# Substitutions in a Two-Helix Minibinder Against an ANTAR Domain-Containing Protein

The target is an ANTAR domain-containing protein from Vibrionaceae.

Target sequence: MSISTLSISKISVISADERTCSQIQKATERMGICCHISDHIDDKPTDLLLIDVQHYFADIAVQKPIRQSMPVVGLLAHGSPTEIERAISMGAMSVVGKPIHQVGLYSAFHMALKLSQQHSALHQELDTLRTRHKLRPIVIEAVIKVMETHKLTEQKAYEVLRQYSMHRNLPVEQICLELSQGNMSYERLRSQG

Starting binder, the first baseline: SEREERLFAEAFEKLRPIFEEAYELEDRFERGEVSKEEYDREYKKLRKRSLQVGREYEEKLAQ

Folding the sequences together gives this model.
């Protein structure tokens, strides 16, 4: 139990190099990690993808794991500039060289996991900001219409929308979107409060 | 070997623009600029092109 903080239970190794795959299996076994070996990317669930750059370099399918926030590690034969560039283009967040050593694998896995978590957090924040920006005009429009319909100040009109949001257990933005689509009536909002 | 590294680098230079096109297609899809059907069709075309380059590389290695 020498690696207690690494949150990886299963990895997928994409390589046809049997000697290297055997070394990886032995090292990951000591780390308590289950290893699935394939010469193709498949649908098997995995916590991390370890890709032999020389073997599986031409298939764009490898690029999708980074879009889904999958930790990816590139396995290098020589550490050449072209190998490193291909690893980067695959979305690898760290690399490990041959021959395989447990410390090298642990370091590469830990780095890839942390960078993937940081990328996921940034992507989630960006999506939140994009959604707020896209929906901001809809919220403003709804507030104005509530102000006009119920003869309210801006502050009170927003509070009406917020109270209805709480009643419906939906975000205020979603309530405003439904109102803009005609899915509910501005006149009936006051009946809740 | 130097020959293997040279062939790999030659193949990668052919692959680089295909990889860039694939990332651009993914970005357009995430932005909603292409339909799911158009995305799937274009993705398959790009993948076919990239795999052909890979097969040519493997054939040269076997020589």
């Amino acid at each position: 139990m020498s690696i207690s903080t690494l949150s990886i239970s299963k990895i997928s190794v994409i390589s046809a190099d049997e000697r290297t795959c055997s070394q990886i299996q032995k090292a990951t076994e000591r780390m308590g990690i289950c290893c699935h070996i394939s010469d193709h990317i498949d649908d098997k669930p995995t916590d991390l993808l370890l890709i032999d750059v020389q073997h599986y370099f031409a298939d764009i399918a490898v690029q999708k794991p980074i879009r889904q926030s999958m930790p990816v590690v590139g396995l290098l034969a020589h550490g050449s500039p072209t190998e490193i560039e291909r690893a980067i283009s695959m979305g690898a967040m760290s690399v490990v060289g041959k021959p395989i050593h447990q410390v090298g694998l642990y370091s590469a896995f830990h780095m890839a996991l942390k960078l993937s978590q940081q990328h996921s957090a940034l992507h989630q924040e960006l999506d939140t900001l994009r959604t707020r920006h896209k929906l901001r005009p809809i919220v403003i429009e709804a507030v104005i219409k509530v102000m006009e319909t119920h003869k309210l100040t801006e502050q009170k009109a927003y509070e009406v929308l917020r109270q209805y949001s709480m009643h419906r257990n939906l975000p205020v933005e979603q309530i405003c979107l439904e109102l803009s689509q005609g899915n509910m009536s501005y006149e009936r909002l006051r009946s809740q409060g | 070997s130097e020959r293997e590294e040279r062939l790999f680098a030659e193949a990668f230079e052919k692959l680089r623009p295909i990889f860039e096109e694939a990332y651009e297609l993914e970005d357009r899809f995430e932005r909603g600029e292409v339909s799911k059907e158009e995305y799937d069709r274009e993705y398959k075309k790009l993948r076919k092109r990239s795999l052909q380059v890979g097969r040519e590389y493997e054939e040269k290695l076997a020589q």

Every structure and every verdict on binding below was computed by structure prediction; none was measured.

## Step 1: p.Ala9Thr + p.Arg47Phe

The first step paired a substitution in the binder's first helix with one in its second. Predicted affinity for p.Ala9Thr + p.Arg47Phe: a large decline from the baseline, which therefore stayed as it was. In the baseline, Ala9 made only slight contact with target Thr82, whereas Arg47 formed a salt bridge with target Asp59 and packed against target Ile60. With both substitutions in place, the model no longer settled on a credible arrangement of the two chains, so there were no new contacts to read. A likely reason is that phenylalanine, having no charge, could not replace the salt bridge to Asp59. The two substitutions were made together, however, and Thr9 may have contributed.

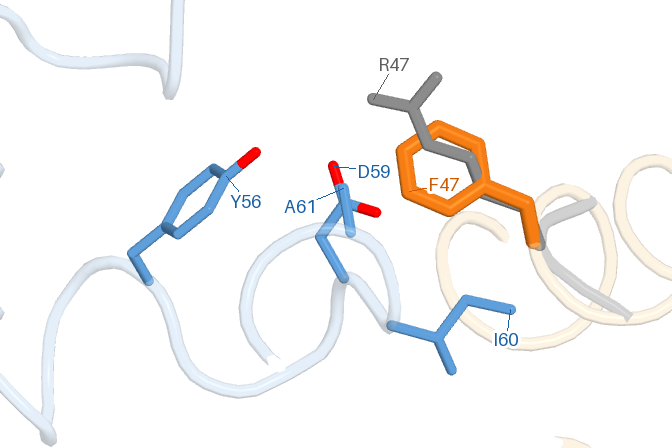
Close-up of p.Arg47Phe laid onto the earlier design's pose, with the old side chain in gray, the new one in orange and target residues Tyr56, Asp59, Ile60 and Ala61 in blue. The close-ups each come from a single predicted structure, whose polar contacts are dashed; the text follows the consensus of the predictions, so the two can differ.

## Step 2: p.Phe12Met + p.Tyr43Phe

This step changed one aromatic residue in each helix. Together, p.Phe12Met + p.Tyr43Phe likely made the binder a much looser one than the baseline, and neither was kept. Phe12, in the first helix, had packed against target Thr82, Glu85 and Arg86. Tyr43, in the second, had packed against target Ile60 and Lys64, and its side chain had hydrogen-bonded to the backbone of target Ala61. The double variant gave no trustworthy pose. Phenylalanine lacks tyrosine's hydroxyl and so could not have kept the hydrogen bond to Ala61, which may be part of the cause. Methionine at position 12 also gave up an aromatic ring, and the pairing leaves the two effects unseparated.

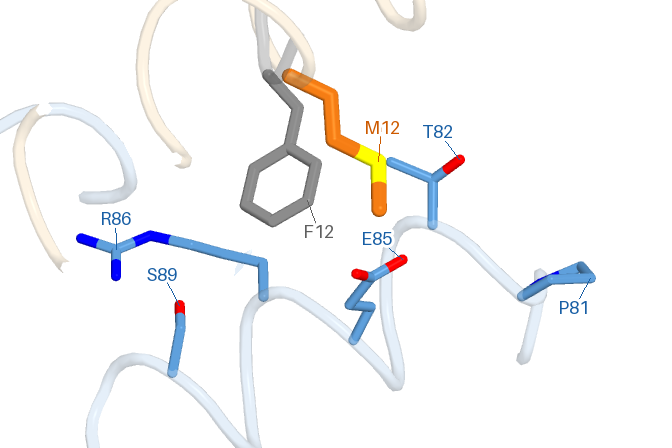
Close-up of p.Phe12Met laid onto the earlier design's pose, with target residues Pro81, Thr82, Glu85, Arg86 and Ser89.

## Step 3: p.Phe12Asp + p.Tyr57Asp

Here an aromatic residue in each helix became aspartate. The predicted effect of p.Phe12Asp + p.Tyr57Asp was strongly unfavorable for binding, and the baseline was unchanged. Phe12 had covered target Thr82, Glu85 and Arg86, while Tyr57, near the end of the second helix, had packed against target Phe57. The model found no dependable way to dock the variant. Aspartate is small and charged, so it probably could not replace the packing surface of either ring. Which loss mattered more cannot be told from this pair.

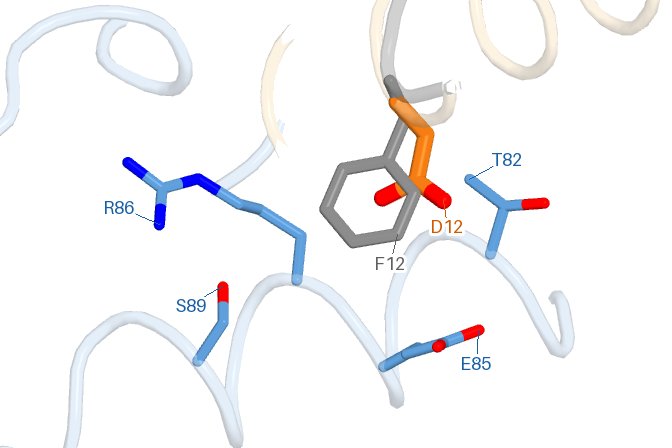
Close-up of p.Phe12Asp laid onto the earlier design's pose, with target residues Thr82, Glu85, Arg86 and Ser89.

## Step 4: p.Leu51Ile

This step made a single, conservative substitution in the second helix. The interface with the target after p.Leu51Ile was predicted to be less stable than the baseline's, and leucine was retained. Leu51 had packed against target Asp59, and Ile51 did the same. The listed contacts therefore do not explain the decline. The two side chains are equal in size but branch at different points, so a subtle difference in fit is possible, though nothing in the contacts confirms it.

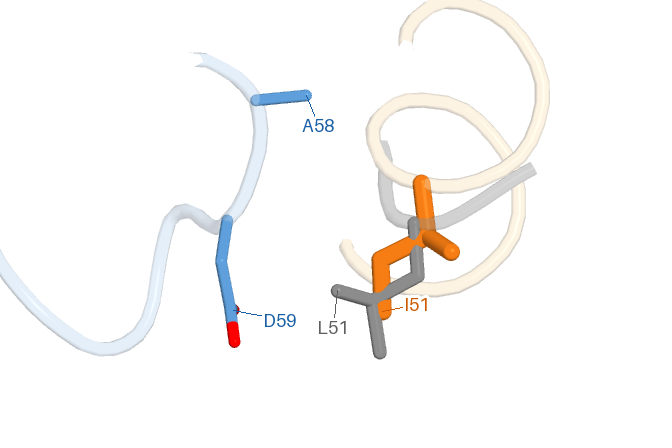
Close-up of p.Leu51Ile, with target residues Ala58 and Asp59.

## Step 5: p.Tyr23Asp

Position 23 lies in the first helix. With p.Tyr23Asp in place, the binder was predicted to bind the target more weakly than the baseline did, and the substitution was dropped. Tyr23 had packed against target Gln63, its side chain had hydrogen-bonded to the backbone of target Ser89, and its own backbone had hydrogen-bonded to target Arg67. In the variant, the binder was modelled in a different pose. Asp23 now packed against target His101 and Gln102, with a side-chain hydrogen bond to the backbone of Gln102. Aspartate has no aromatic ring to cover Gln63, which may be why the original placement was not held.

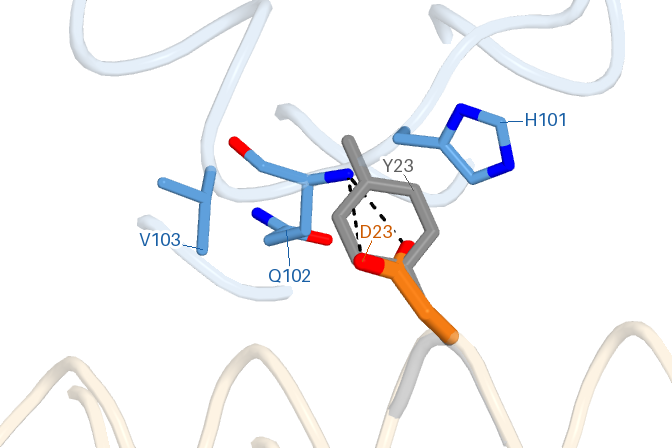
Close-up of p.Tyr23Asp, with the old binder laid onto the new pose and target residues His101, Gln102 and Val103.

## Step 6: p.Arg16Asn + p.Glu58Asn

This step replaced two charged residues, one in each helix, with asparagine. The pair p.Arg16Asn + p.Glu58Asn was expected to strengthen the complex with the target relative to the baseline, by a plain margin. Both substitutions were carried forward, and the double variant became the new baseline. Arg16 had formed a salt bridge with target Glu85, and Asn16 made no steady contact. Glu58 had made no steady contact, and the side chain of Asn58 hydrogen-bonded to the backbone of target Gln54. Nearby, Phe12 gained packing on target Ser89 and Tyr57 on target Arg86, while Phe8 lost its contacts with target Gln54, Thr82 and Glu83. The new hydrogen bond from Asn58 may have helped, since asparagine is polar without carrying a charge. No variant tested the two substitutions apart, so neither can claim the gain.

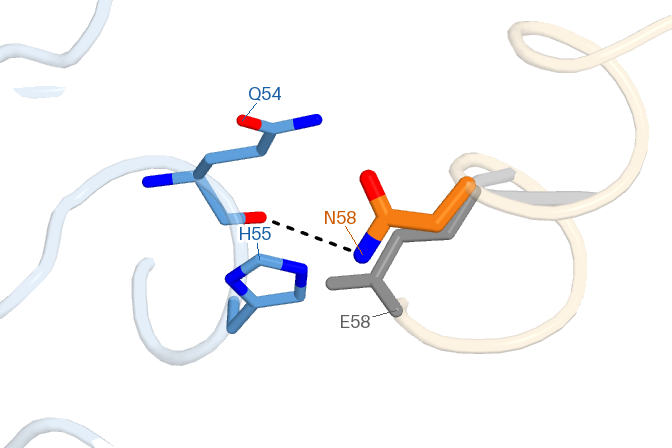
Close-up of p.Glu58Asn, with the old binder laid onto the new pose and target residues Gln54 and His55.

## Step 7: p.Phe19Arg

This single substitution put a long, charged side chain in place of an aromatic one in the first helix. Predicted affinity for p.Phe19Arg: a plain improvement over the baseline. Arg19 was carried forward, giving a new baseline with Asn16, Arg19 and Asn58. Phe19 had packed against target Ala58 and Ile60. The side chain of Arg19 instead hydrogen-bonded to the backbones of target Phe57 and Ser89, and a further hydrogen bond joined it to Ser89. It also packed against target Gln63, to which its backbone hydrogen-bonded. Elsewhere, the side chain of Tyr43 now hydrogen-bonded to the backbone of target Ile60, while Phe8 lost its packing on target Phe57 and Ala22 lost its packing on Ile60. The likely advantage is that arginine can form several hydrogen bonds in this polar setting, where phenylalanine's side chain could form none.

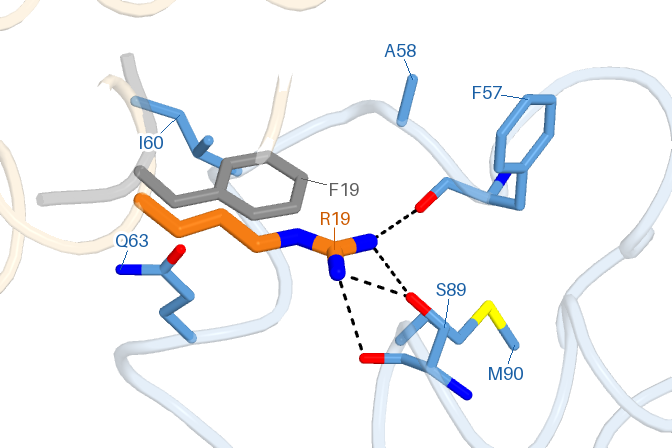
Close-up of p.Phe19Arg, with target residues Phe57, Ala58, Ile60, Gln63, Ser89 and Met90.

## Step 8: p.Phe8Tyr

This substitution, near the start of the first helix, added a single hydroxyl group. By prediction, p.Phe8Tyr made the binder a far looser one than the baseline, and Phe8 was kept. Phe8 had packed against target Glu85 and Arg86, and Tyr8 packed against target Phe57 and Arg86. Ala11 gained packing on Phe57. Against that, Arg19 lost its side-chain hydrogen bond to the backbone of Ser89, Asp27 lost its salt bridge with target Arg67, and Tyr57 lost its packing on Arg86. The added polar group may have suited this packed position poorly, but the contacts do not show why the losses spread so far.

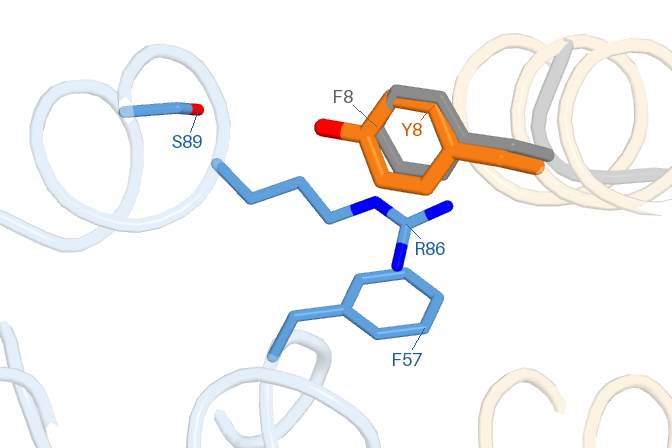
Close-up of p.Phe8Tyr, with the old binder laid onto the new pose and target residues Phe57, Arg86 and Ser89.

## Step 9: p.Ala22Gln + p.Tyr23Trp

Two neighboring residues of the first helix were enlarged together. The predicted effect of p.Ala22Gln + p.Tyr23Trp was strongly unfavorable for binding, and the baseline stood. Ala22 had made only light contact with target Ile60 and Gln63, and Tyr23 had packed against Gln63. The variant yielded no reliable pose. Both new side chains are larger than the old ones, so crowding against the target is a reasonable suspicion, though the pair does not show which residue was responsible.

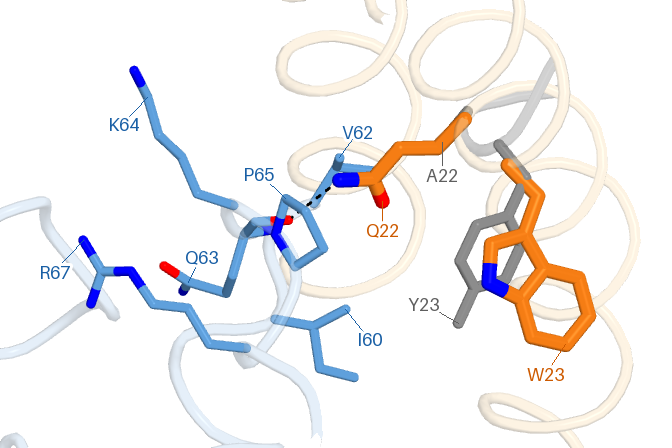
Close-up of p.Ala22Gln + p.Tyr23Trp, with target residues Ile60, Val62, Gln63, Lys64, Pro65 and Arg67.

## Step 10: p.Gly54Phe

Gly54, in the second helix, has no side chain, and this step gave the position a large one. The interface with the target after p.Gly54Phe was predicted to be much less stable than the baseline's, so glycine stayed. Gly54 had only grazed target Phe57 and Ala58, and with Phe54 the model lost its confident placement of the binder. Such close passage probably left little room for an aromatic ring.

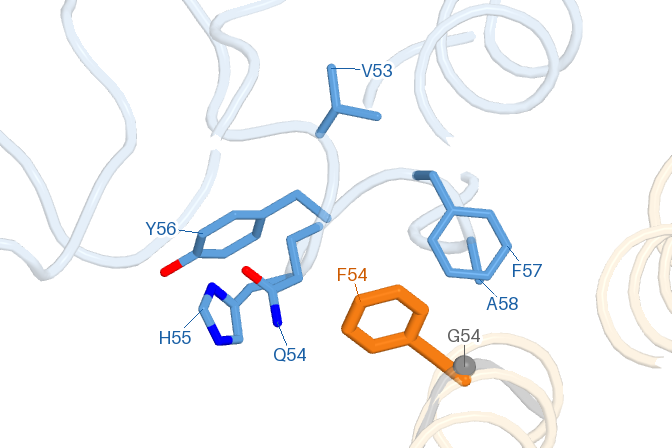
Close-up of p.Gly54Phe laid onto the earlier design's pose, with target residues Val53, Gln54, His55, Tyr56, Phe57 and Ala58.

## Step 11: p.Glu26Leu

This step exchanged a negative charge in the first helix for a hydrophobic side chain. Following p.Glu26Leu, the binder was predicted to bind the target much more weakly than the baseline, and Glu26 was retained. Both Glu26 and Leu26 packed against target Arg67. Ala11 gained packing on target Phe57, but Phe8 lost its contact with target Glu85, Arg19 its side-chain hydrogen bond to the backbone of Phe57, and Tyr57 its packing on target Arg86. Leucine offers no negative charge to the positive Arg67, a plausible reason for the decline.

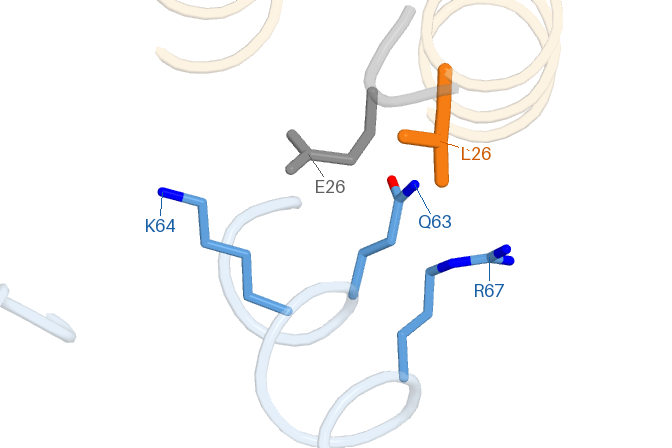
Close-up of p.Glu26Leu, with target residues Gln63, Lys64 and Arg67.

## Step 12: p.Leu15Val

Here a hydrophobic residue of the first helix was shortened slightly. The substitution p.Leu15Val was expected to weaken the complex with the target relative to the baseline, and it was not adopted. Leu15 had packed against target Phe57 and Ala58, while Val15 reached only Ala58. Phe8 and Ala11 both gained packing on Phe57, yet the prediction still declined. Valine's smaller side chain probably filled this spot less well.

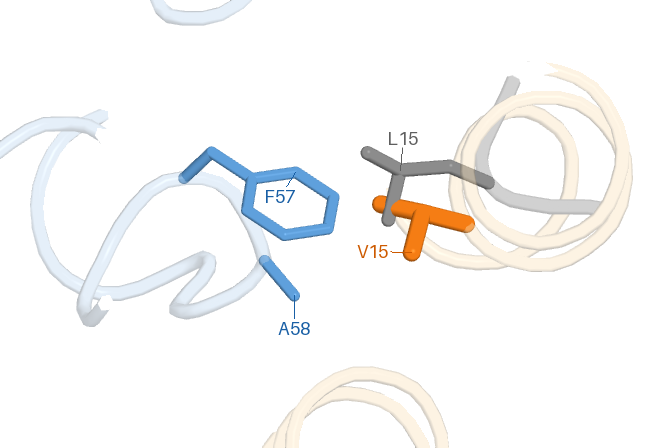
Close-up of p.Leu15Val, with target residues Phe57 and Ala58.

## Step 13: p.Leu51Ile + p.Leu61Tyr

This step returned to position 51, now on the newer baseline, and added a substitution near the end of the second helix. Predicted affinity for p.Leu51Ile + p.Leu61Tyr: a large decline from the baseline, which was left unaltered. Leu51 had packed against target Asp59, and Leu61 had lightly touched target Arg86. The variant was modelled in a different pose, with Ile51 against target Ile144, Met147 and Glu148. Tyr61 packed on target Pro137 and formed a side-chain hydrogen bond to the backbone of target His133. The contacts show that the binder moved but not why. Ile51 alone had earlier brought a smaller predicted decline, so Tyr61 may have added to the harm, although the baselines differed.

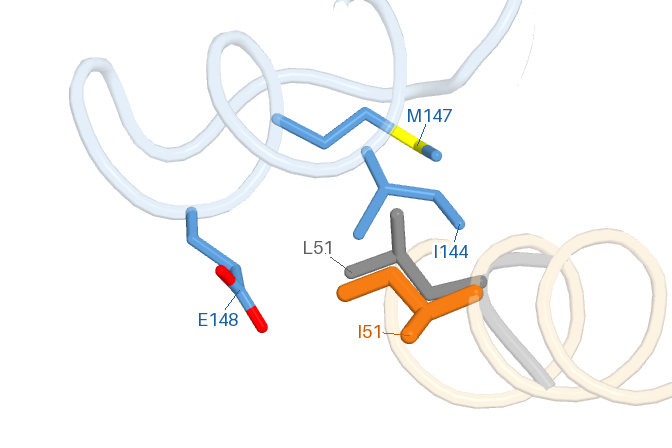
Close-up of p.Leu51Ile, with the old binder laid onto the new pose and target residues Ile144, Met147 and Glu148.

## Step 14: p.Tyr23Leu + p.Arg47Tyr

Two positions seen before, one in each helix, received new residues. Together, p.Tyr23Leu + p.Arg47Tyr likely made the binder much looser than the baseline, and both were rejected. Tyr23 had packed against target Gln63. Arg47 had held its salt bridge with target Asp59 while packing against target Ile60 and Ala61. No convincing pose emerged for the variant. Tyrosine is normally uncharged and could not have maintained the salt bridge, which may account for some of the loss; Leu23, which lacks an aromatic ring, may account for some as well.

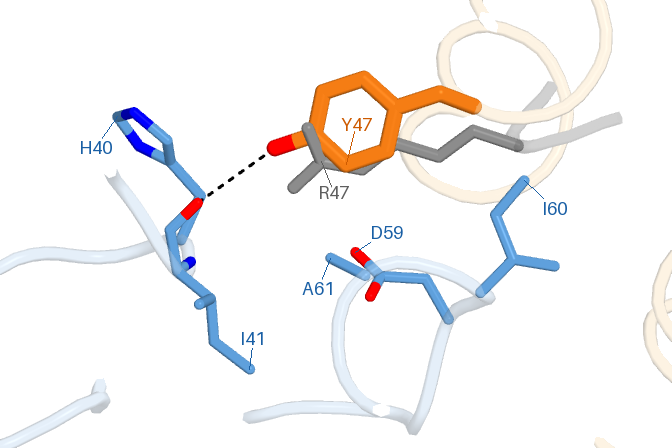
Close-up of p.Arg47Tyr, with target residues His40, Ile41, Asp59, Ile60 and Ala61.

## Step 15: p.Tyr43Arg + p.Arg47Met

Both substitutions in this step fell on the second helix. The predicted effect of p.Tyr43Arg + p.Arg47Met was strongly unfavorable for binding, and the baseline was kept. Tyr43 had packed against target Ile60 and hydrogen-bonded through its side chain to that residue's backbone. Arg47 had paired with target Asp59 and packed against Ile60 and Ala61. The model could not place the variant with confidence. Methionine is long enough to pack but has no charge for Asp59, a likely contributor, while the loss of Tyr43's ring may also have counted.

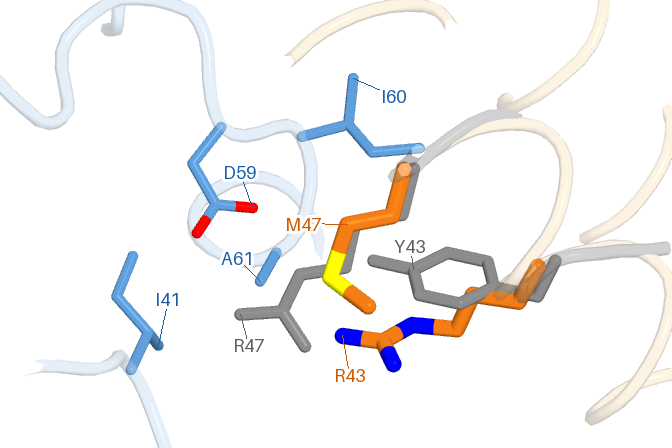
Close-up of p.Tyr43Arg + p.Arg47Met laid onto the earlier design's pose, with target residues Ile41, Asp59, Ile60 and Ala61.

## The Best Design

The best design was the baseline set in step 7, which carries p.Arg16Asn + p.Phe19Arg + p.Glu58Asn. It was predicted to bind far better than the starting design, in a confidently modelled interface.

Final binder sequence: SEREERLFAEAFEKLNPIREEAYELEDRFERGEVSKEEYDREYKKLRKRSLQVGREYNEKLAQ

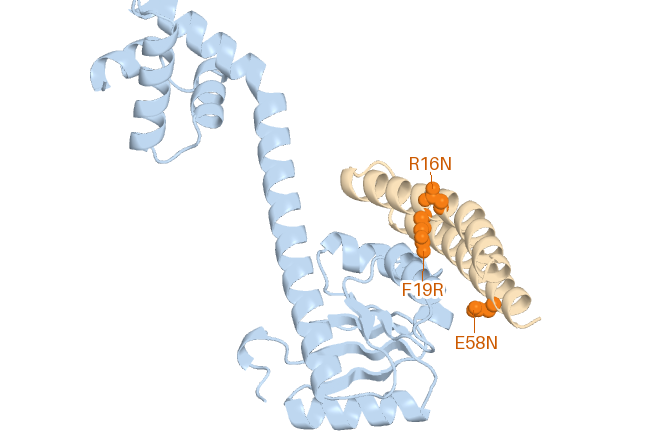
The whole final complex, with the target in pale blue, the binder in pale orange and the side chains that differ from the starting design, at positions 16, 19 and 58, as orange spheres.

## What This Target Wants From a Binder

The predictions favor a binder whose first helix presents Phe8, Leu15, Arg19, Tyr23 and Glu26. Phe8 should stay purely hydrophobic and Leu15 full-sized, since tyrosine and valine respectively were predicted to be worse. Position 19 favors a side chain rich in hydrogen bonds, able to reach the target backbone at Phe57 and Ser89. Position 23 appears to want tyrosine: aspartate alone was unfavorable, and tryptophan and leucine each failed in a pair. Near target Arg67, a negative charge at position 26 is favored over leucine. Asp27 and Glu30 also form salt bridges with Arg67 in the final model, though neither was varied.

On the second helix, Arg47 looks like an anchor because it meets the negative charge of target Asp59. Phenylalanine, tyrosine and methionine all fared far worse there, but always alongside another substitution. Tyr43 probably matters too, with the same reservation. Leu51 is favored over isoleucine, for reasons the contacts leave open, and Gly54 should remain small. Asn58 offers a useful hydrogen bond to the backbone of target Gln54, although its benefit was never separated from that of Asn16.

The changes to avoid are added bulk where the helices pass close to the target, clearly at position 54 and possibly at 22, and the loss of charge opposite Asp59 or Arg67. Aspartate in place of the aromatic residues at positions 12 and 57 is also best avoided, though those two were changed only together.